Recognition of Geobacillus RibF by an antibody Fv

The target was the putative bifunctional riboflavin kinase/FMN adenylyltransferase (RibF) of Geobacillus thermodenitrificans, possibly a single domain of it: MKVHEANQGLTLPGSVVAIGAFDGVHQGHQAVLRQAVERSRQLGVESVAYTIDPPPRCRFQGSRMLTTLQEKLDRFAVLGLNHAVVAHFDERYAARRVDAFIRELTALNPREVIVGQDFRFGRNREGDVALLRRHFPVRIVQTVCCADGQRISSTRIRELIERGEWEQSTVLLGWPLSS

The starting binder was an antibody Fv: VH: QVQLQQWGAGLLKPSETLSLTCAVYGGSISSYYWSWIRQPPGKGLEWIGYIYYSGSTNYNPSLKSRVTISVDTSKNQFSLKLNSVTAADTAVYYCARDWGEYAFDIWGQGSLVTVSS VL: DIQMTQSPTSLSASVGDRVTITCRASQGISSWLAWYQQKPEKAPKSLIYAASSLQSGVPSRFSGSGSGTDFTLTISSLQPEDFATYYCQQYYDYPWTFGQGTRLEIK

Structure prediction before any mutation:
């Protein structure tokens, strides 16, 4: 897997791009990322994980990161991604217009863009899936639930870790806990 | 082809409010940024600010206290108001489409605004 | 604010000449620079975006180059219709700013 910074101007002849913070690369994230790998093989193009570091919640809300950047990237590699594009999240990145993000994606020549149900981007979260669909084919991956019917999320995993519920947090995460 | 047509304010007195409207023809105002730029007679260009079609704005700090940019998506139009004008606000005012790496790719015809003494 | 300085302020040249206009930013702007042509009593016309990319419908005799702080607009063989004022503009950081312009006169 090759790793790039978002500002390096990576250009591809075609791709399938999965976008997200992917903090922890939990089983819900793995569903998105595996679909990107599968779709890229079906279409004969390369798979890309476009990820944000640190996650916006960690930057603005002080939430604990589930993984280091390197641990997240290692997990992407295990899942079989061809590329990771890392966007450094800070106040300047959060204030970027929606067209800056569209331009970065356009350079990757996406045959499909894969996002979660509530995906937003750009200044004041003004970018949405409808805007993305004006520029790219977009696939929405539905929320993944565990056996008890509850949503798998980084927030829930962080809460379990804070309560010391290590076994349950590992089940939802699908990886060993990092520290 | 997308075209911009602008109209409004011509001759103003000091302290009045400048008001200009820009209409988008041959395309949609949706999913684009829209800017106002001005040019005093015989001088260079100054960016005033933009609006995103959703209503979000960003203004040049030199004008921020006096400027309001608005959008009406149902009319496919956006507008500029500049309060408390002085002779220094005499300029040709342009509207422009503003998108990504293309900068200002489409401009209106310009509107001369003169502020009398 | 990022200051944009153009040189020369004015220029006279003959049809067929190669003309070069420069633009310097007070800090690095990567490649986020545009060039505009403005004829008397007309709105500016976009020529170059992203430092070196031609806008749709612009003749191939126009070219742009540079990155960082130093940028160049070149007209490879000057035509009579190229009489105009040329402006550079950065769109790297707010407020977006323009150069003071270069007036090109045909001899």
């Amino acid at each position: 897997m090759k790793v790039h910074e978002a500002n390096q101007g990576l250009t591809l002849p075609g791709s399938v791009v999965a976008i997200g913070a992917f903090d922890g690369v939990h089983q819900g994230h793995q569903a998105v990322l595996r679909q990107a790998v599968e779709r890229s093989r079906q279409l004969g193009v390369e798979s890309v994980a476009y990820t944000i570091d640190p996650p916006p919640r960690c930057r603005f809300q002080g939430s604990r990161m589930l993984t280091t950047l390197q641990e997240k990237l290692d997990r992407f590699a295990v899942l079989g991604l061809n590329h990771a594009v890392v966007a450094h999240f800070d106040e300047r990145y959060a204030a970027r217009r929606v067209d800056a993000f569209i331009r970065e994606l356009t350079a990757l020549n996406p045959r499909e863009v894969i996002v979660g149900q509530d995906f937003r981007f750009g200044r004041n979260r003004e970018g949405d899936v409808a805007l993305l669909r004006r520029h790219f084919p977009v696939r929405i991956v539905q929320t993944v639930c565990c056996a008890d019917g509850q949503r798998i999320s980084s927030t829930r995993i962080r809460e379990l870790i804070e309560r010391g519920e290590w076994e349950q947090s590992t089940v939802l995460l699908g990886w060993p806990l990092s520290s | 082809q997308v075209q911009l047509q602008q109209w409004g304010a011509g001759l103003l007195k000091p302290s009045e409010t400048l008001s200009l409207t820009c209409a988008v023809y041959g395309g949609s105002i949706s999913s684009y940024y829209w800017s106002w730029i001005r040019q005093p007679p015989g001088k260079g260009l100054e960016w005033i600010g933009y609006i995103y079609y959703s209503g979000s704005t960003n203004y040049n700090p030199s004008l921020k206290s006096r400027v309001t940019i608005s959008v009406d998506t149902s009319k496919n139009q956006f507008s500029l108001k500049l309060n408390s004008v002085t002779a220094a606000d005499t300029a040709v005012y342009y509207c422009a489409r503003d998108w990504g790496e293309y900068a200002f790719d489409i401009w209106g015809q310009g509107s001369l605004v003169t502020v009398s003494s | 604010d990022i200051q944009m300085t153009q040189s020369p302020t004015s220029l006279s040249a003959s049809v067929g000449d190669r003309v070069t206009i420069t633009c310097r930013a007070s800090q690095g702007i990567s490649s986020w620079l545009a060039w505009y042509q403005q004829k008397p009593e007309k709105a500016p016309k976009s020529l170059i975006y992203a430092a070196s990319s031609l806008q749709s419908g612009v003749p191939s005799r126009f070219s742009g180059s540079g990155s960082g702080t130093d940028f160049t607009l070149t007209i490879s063989s000057l035509q009579p219709e190229d009489f105009a004022t040329y402006y550079c503009q950065q769109y790297y950081d707010y407020p977006w700013t323009f150069g003071q312009g270069t007036r090109l006169e045909i001899k």

Binder residues are marked HC (heavy chain) or LC (light chain) and numbered sequentially along each chain. The site on the target combined helices and loops. It was rich in arginine (Arg92, Arg97, Arg103, Arg123, Arg134), with acidic Asp99, Glu126 and Asp128 and nonpolar Val98, Ile102 and Leu131. All structures and binding effects described here were computed, and none was measured.

The first mutant changed HC alanine 103 to serine, HC isoleucine 106 to leucine and LC alanine 34 to threonine. The predicted verdict was a probably impaired binder. Neither it nor the starting Fv could be placed reliably on the target, so no contact explained the result.

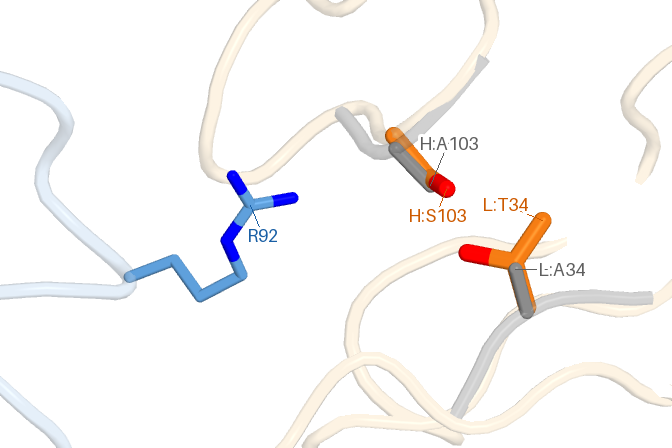
HC alanine 103 to serine and LC alanine 34 to threonine near target Arg92, with the old binder overlaid on the new pose, old side chains gray, new ones orange and the target blue. These views use one predicted model apiece and draw its polar contacts as dashes; a bond that most other predictions lack is treated as absent in the text.

Swapping HC serine 31 to asparagine and LC alanine 34 to threonine in the starting Fv probably left a weaker binder, by prediction. The position of the Fv remained uncertain.

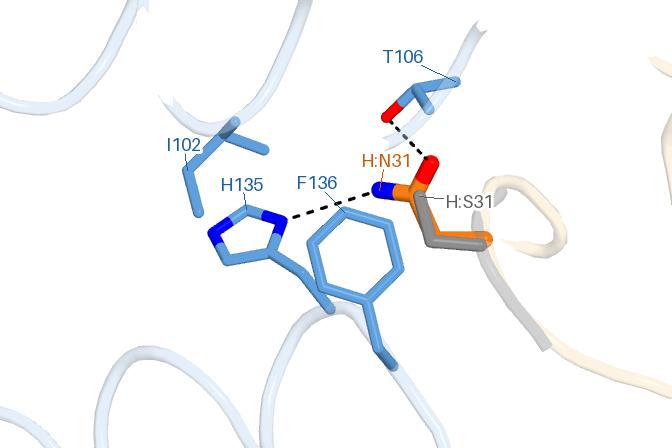
HC serine 31 to asparagine, with the binders overlaid beside target Ile102, Thr106, His135 and Phe136.

Following swaps of HC isoleucine 29 to phenylalanine, HC serine 31 to glycine and LC alanine 34 to threonine, modelled binding was probably weaker than at the start. Again there was no dependable interface to interpret.

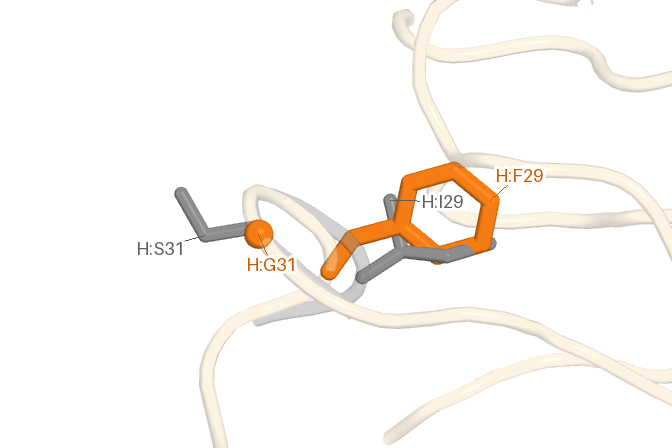
HC serine 31 to glycine and HC isoleucine 29 to phenylalanine in overlay, with no target residue near enough to draw.

What HC tyrosine 52 to phenylalanine and LC alanine 34 to threonine probably did was reduce predicted binding. The first swap removed a hydroxyl from CDR-H2, but without a settled complex its role could not be judged.

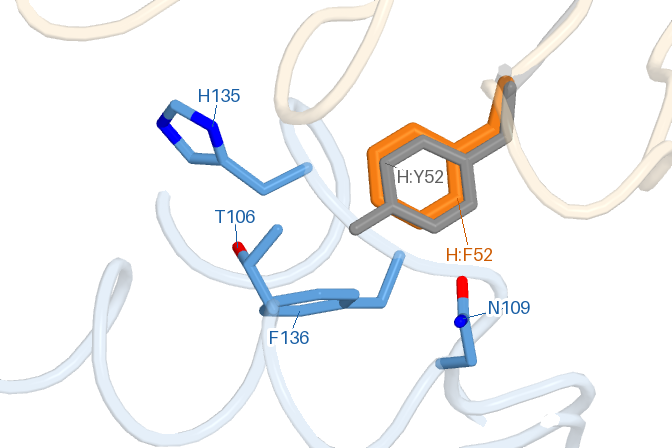
HC tyrosine 52 to phenylalanine in overlay, with target Thr106, Asn109, His135 and Phe136.

When LC alanine 34 to threonine and LC aspartate 93 to glutamate were introduced, computed binding probably declined. The binding geometry was unresolved, and the starting Fv remained the running best.

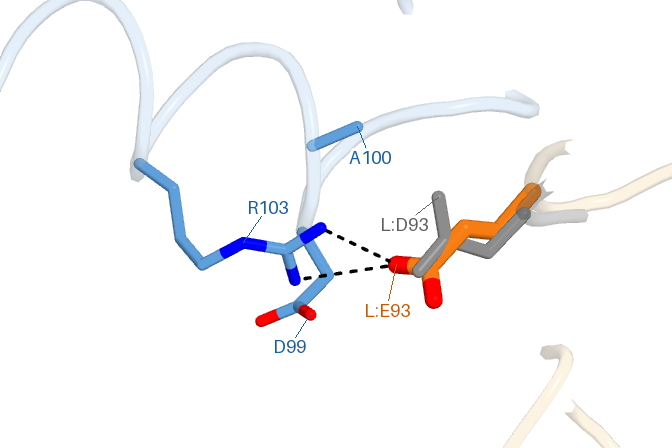
LC aspartate 93 to glutamate in overlay, with target Asp99, Ala100 and Arg103.

The next mutant combined HC serine 31 to asparagine, HC serine 54 to threonine, HC asparagine 58 to aspartate and LC tyrosine 92 to aspartate. The predicted verdict was a greatly improved binder, which became the running best. A defined interface appeared, in which HC Asn31 lay against target Arg134 and HC Thr54 hydrogen-bonded to target Glu126. HC Asp58 and LC Asp92 grazed target Arg123 and Arg103, respectively. Added negative charge may have suited this basic surface, although no swap could be credited alone.

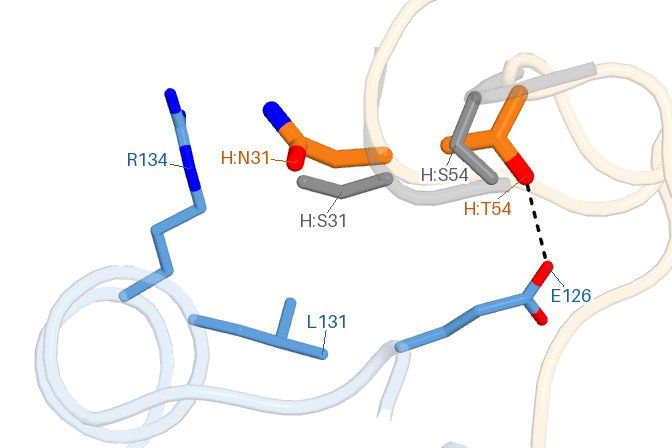
HC serine 31 to asparagine and HC serine 54 to threonine, with target Glu126, Leu131 and Arg134.

Swapping HC asparagine 31 to tyrosine, HC tyrosine 33 to aspartate, HC aspartate 98 to threonine and HC glutamate 101 to serine gave a binder predicted to be far weaker. It no longer had a reliable placement and was dropped. In the running best, HC Tyr33 had rested on target Arg97, Val98 and Asp99 and hydrogen-bonded to the Val98 backbone. HC Asp98 had formed a salt bridge with target Arg97, despite the nearby like charge of target Asp99. Losing these two anchors was a plausible cause.

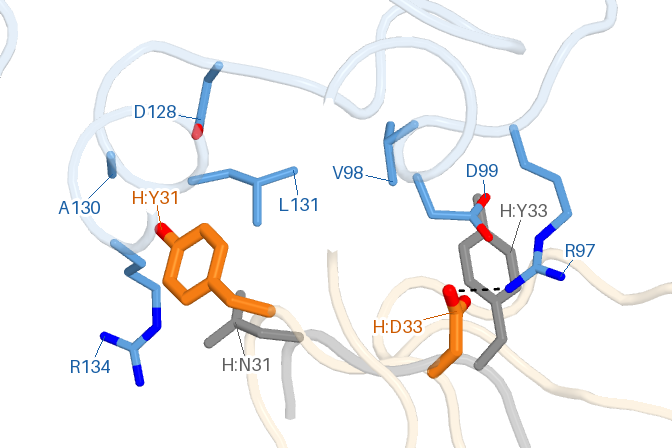
HC tyrosine 33 to aspartate and HC asparagine 31 to tyrosine, with target residues including Arg97, Val98, Asp99 and Arg134.

Following HC asparagine 31 to tyrosine, HC tyrosine 53 to histidine, HC threonine 54 to serine, HC glutamate 101 to tyrosine and LC alanine 34 to threonine, the Fv was predicted to bind more strongly. All five swaps were carried forward. HC Tyr31 reached target Leu131 as well as Arg134, and HC Tyr101 packed against target Arg103 and Thr106, which the glutamate had only brushed. HC Ser54 kept the hydrogen bond to target Glu126 and added packing, while the HC Gly100 backbone gained a hydrogen bond to target Arg103. HC position 53 and LC position 34 made no lasting target contact before or after. The new tyrosine rings may have helped by covering nonpolar surface, including the arginine stems.

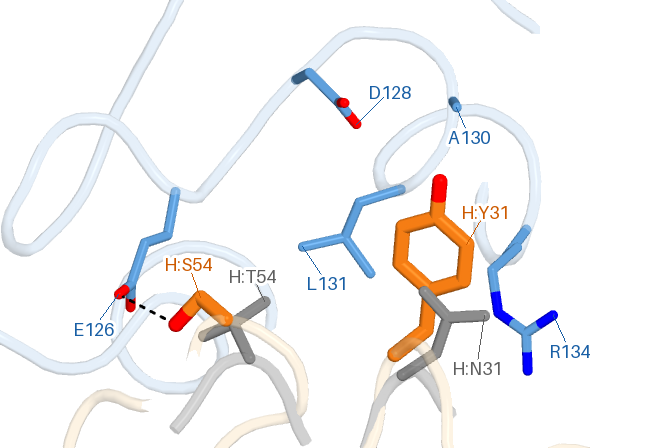
HC asparagine 31 to tyrosine and HC threonine 54 to serine, with target Glu126, Asp128, Ala130, Leu131 and Arg134.

What HC tyrosine 101 to leucine, LC serine 30 to histidine and LC alanine 50 to lysine did was boost predicted binding greatly, giving a new running best. HC Leu101 met target Arg103 and Thr106 as the tyrosine had, and HC Trp99 gained packing against target Val98. LC His30 skimmed target Asn7, where serine had made no steady contact, and LC position 50 still had no regular partner. The smaller leucine may have let CDR-H3 settle better, but these modest changes did not fully explain so large a gain.

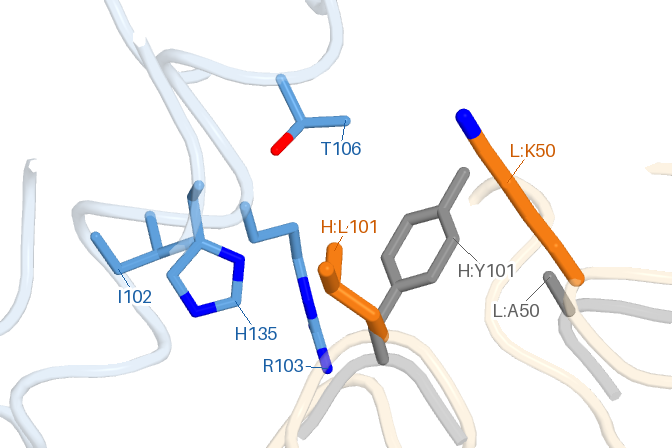
HC tyrosine 101 to leucine and LC alanine 50 to lysine, with target Ile102, Arg103, Thr106 and His135.

When HC tyrosine 32 to leucine, HC aspartate 58 to tryptophan and LC tyrosine 94 to aspartate entered the running best, predicted binding declined sharply, and the mutant was discarded. LC Tyr94 had both packed against and hydrogen-bonded to target Arg97, whereas aspartate hardly reached it. Opposite charge was apparently no substitute for fit. HC position 32 stayed marginal, and HC Trp58 made fuller contact with target Arg123. Elsewhere, HC Tyr31 traded target Ala130 and Arg134 for Asp128, and HC Tyr33 lost its packing with target Asp99, so the damage may have been distributed.

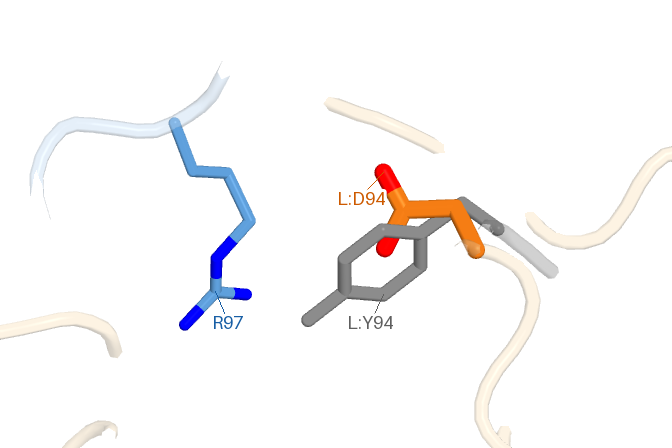
LC tyrosine 94 to aspartate, with target Arg97.

For LC glycine 28 to aspartate with LC glutamine 89 to leucine, the predicted verdict was a roughly equivalent binder. Neither position engaged the target steadily before or after, and the running best stood.

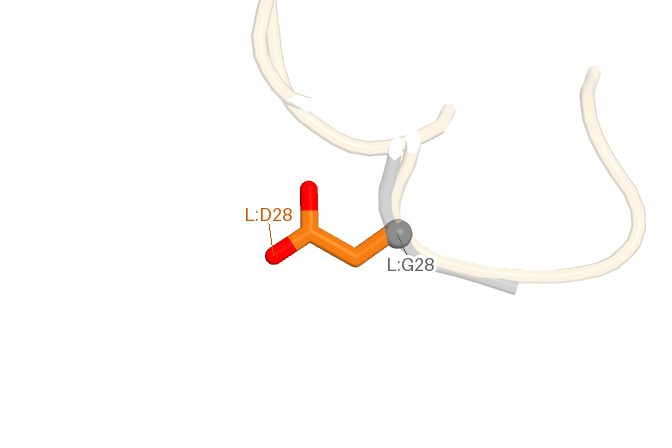
LC glycine 28 to aspartate, with no target residue near enough to draw.

Swapping HC aspartate 58 to glutamate and LC glutamine 89 to leucine left a mutant predicted to bind much like the running best, and it was not kept. The longer glutamate turned a glancing contact with target Arg123 into a salt bridge, and HC Ser56 gained a hydrogen bond to target Asn124. The cost of stripping water from these polar groups may have offset their attraction.

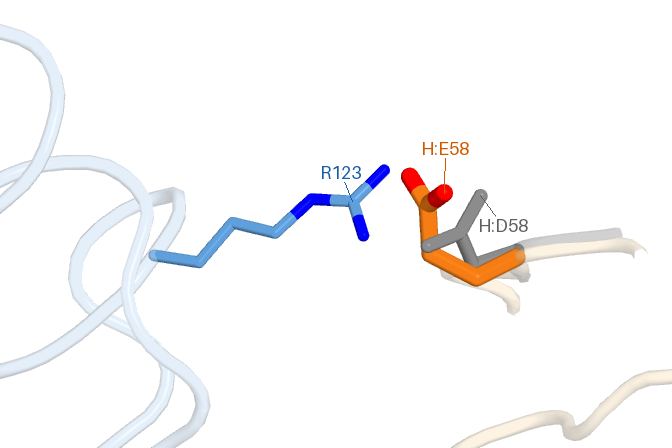
HC aspartate 58 to glutamate, with target Arg123.

Following LC tryptophan 32 to glutamine and LC aspartate 92 to isoleucine, modelled binding was far weaker, and neither swap was retained. LC Gln32 still lay against target Arg103, but LC Ile92 lost the aspartate's slight contact with it. Among other shifts, HC Trp99 exchanged target Val98 for Ile102. An indole can attract arginine through a cation–π interaction, so losing the ring, the nearby negative charge or both may have been responsible.

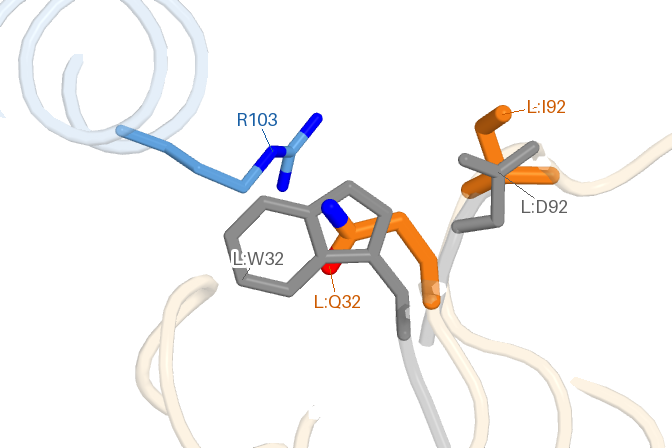
LC tryptophan 32 to glutamine and LC aspartate 92 to isoleucine, with target Arg103.

What HC histidine 53 to arginine, LC histidine 30 to serine and LC lysine 50 to alanine did was reduce predicted binding. HC Arg53 gained only a faint contact with target Asp128, LC Ser30 lost touch with target Asn7, and LC position 50 remained unengaged. Packing also lapsed between HC Tyr31 and target Ala130, and between HC Tyr52 and target Val98. The arginine's effect could not be separated from that of the two LC reversions.

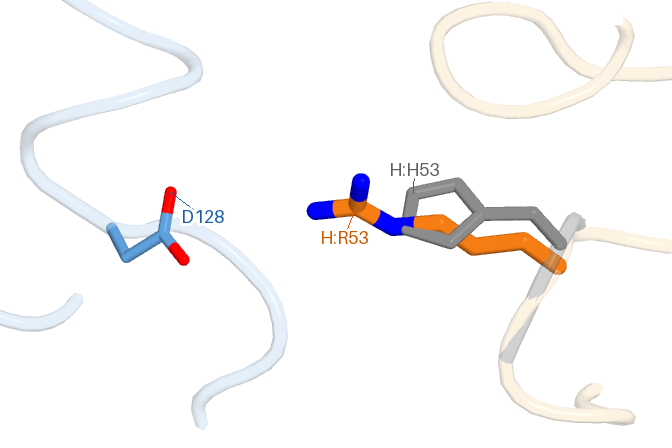
HC histidine 53 to arginine, with target Asp128.

The best design overall was therefore the mutant that introduced HC Leu101, LC His30 and LC Lys50: VH: QVQLQQWGAGLLKPSETLSLTCAVYGGSISYYYWSWIRQPPGKGLEWIGYIYHSGSTDYNPSLKSRVTISVDTSKNQFSLKLNSVTAADTAVYYCARDWGLYAFDIWGQGSLVTVSS VL: DIQMTQSPTSLSASVGDRVTITCRASQGIHSWLTWYQQKPEKAPKSLIYKASSLQSGVPSRFSGSGSGTDFTLTISSLQPEDFATYYCQQYDDYPWTFGQGTRLEIK

It also carried HC Tyr31, HC His53, HC Asp58, LC Thr34 and LC Asp92. Its interface was modelled with confidence, and its predicted binding far exceeded that of the start.

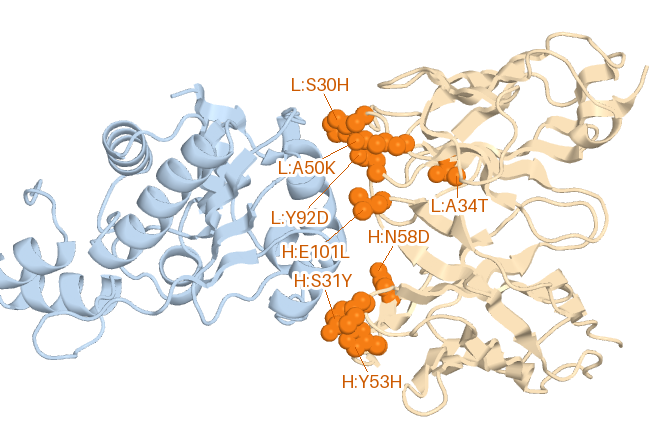
The whole final complex, with the target pale blue, the binder pale orange and side chains that differ from the start as orange spheres.

The predictions favored a binder that met this target's arginines with both aromatic rings and acids. Target Arg97 was held by HC Tyr33, HC Tyr50, HC Asp98 and LC Tyr94, and target Arg92 paired with LC Asp93. Target Arg103 was met by LC Trp32, aliphatic HC Leu101 and the backbones of HC Gly100 and LC Tyr91. Large aromatics at HC positions 31, 52 and 99 covered the nonpolar surface around target Val98 and Leu131, while small hydroxyl side chains at HC positions 54 and 56 hydrogen-bonded to target Glu126. The predictions disfavored combinations that removed rings or acids around target Arg97 and Arg103, and showed no clear reward for an extra salt bridge to target Arg123.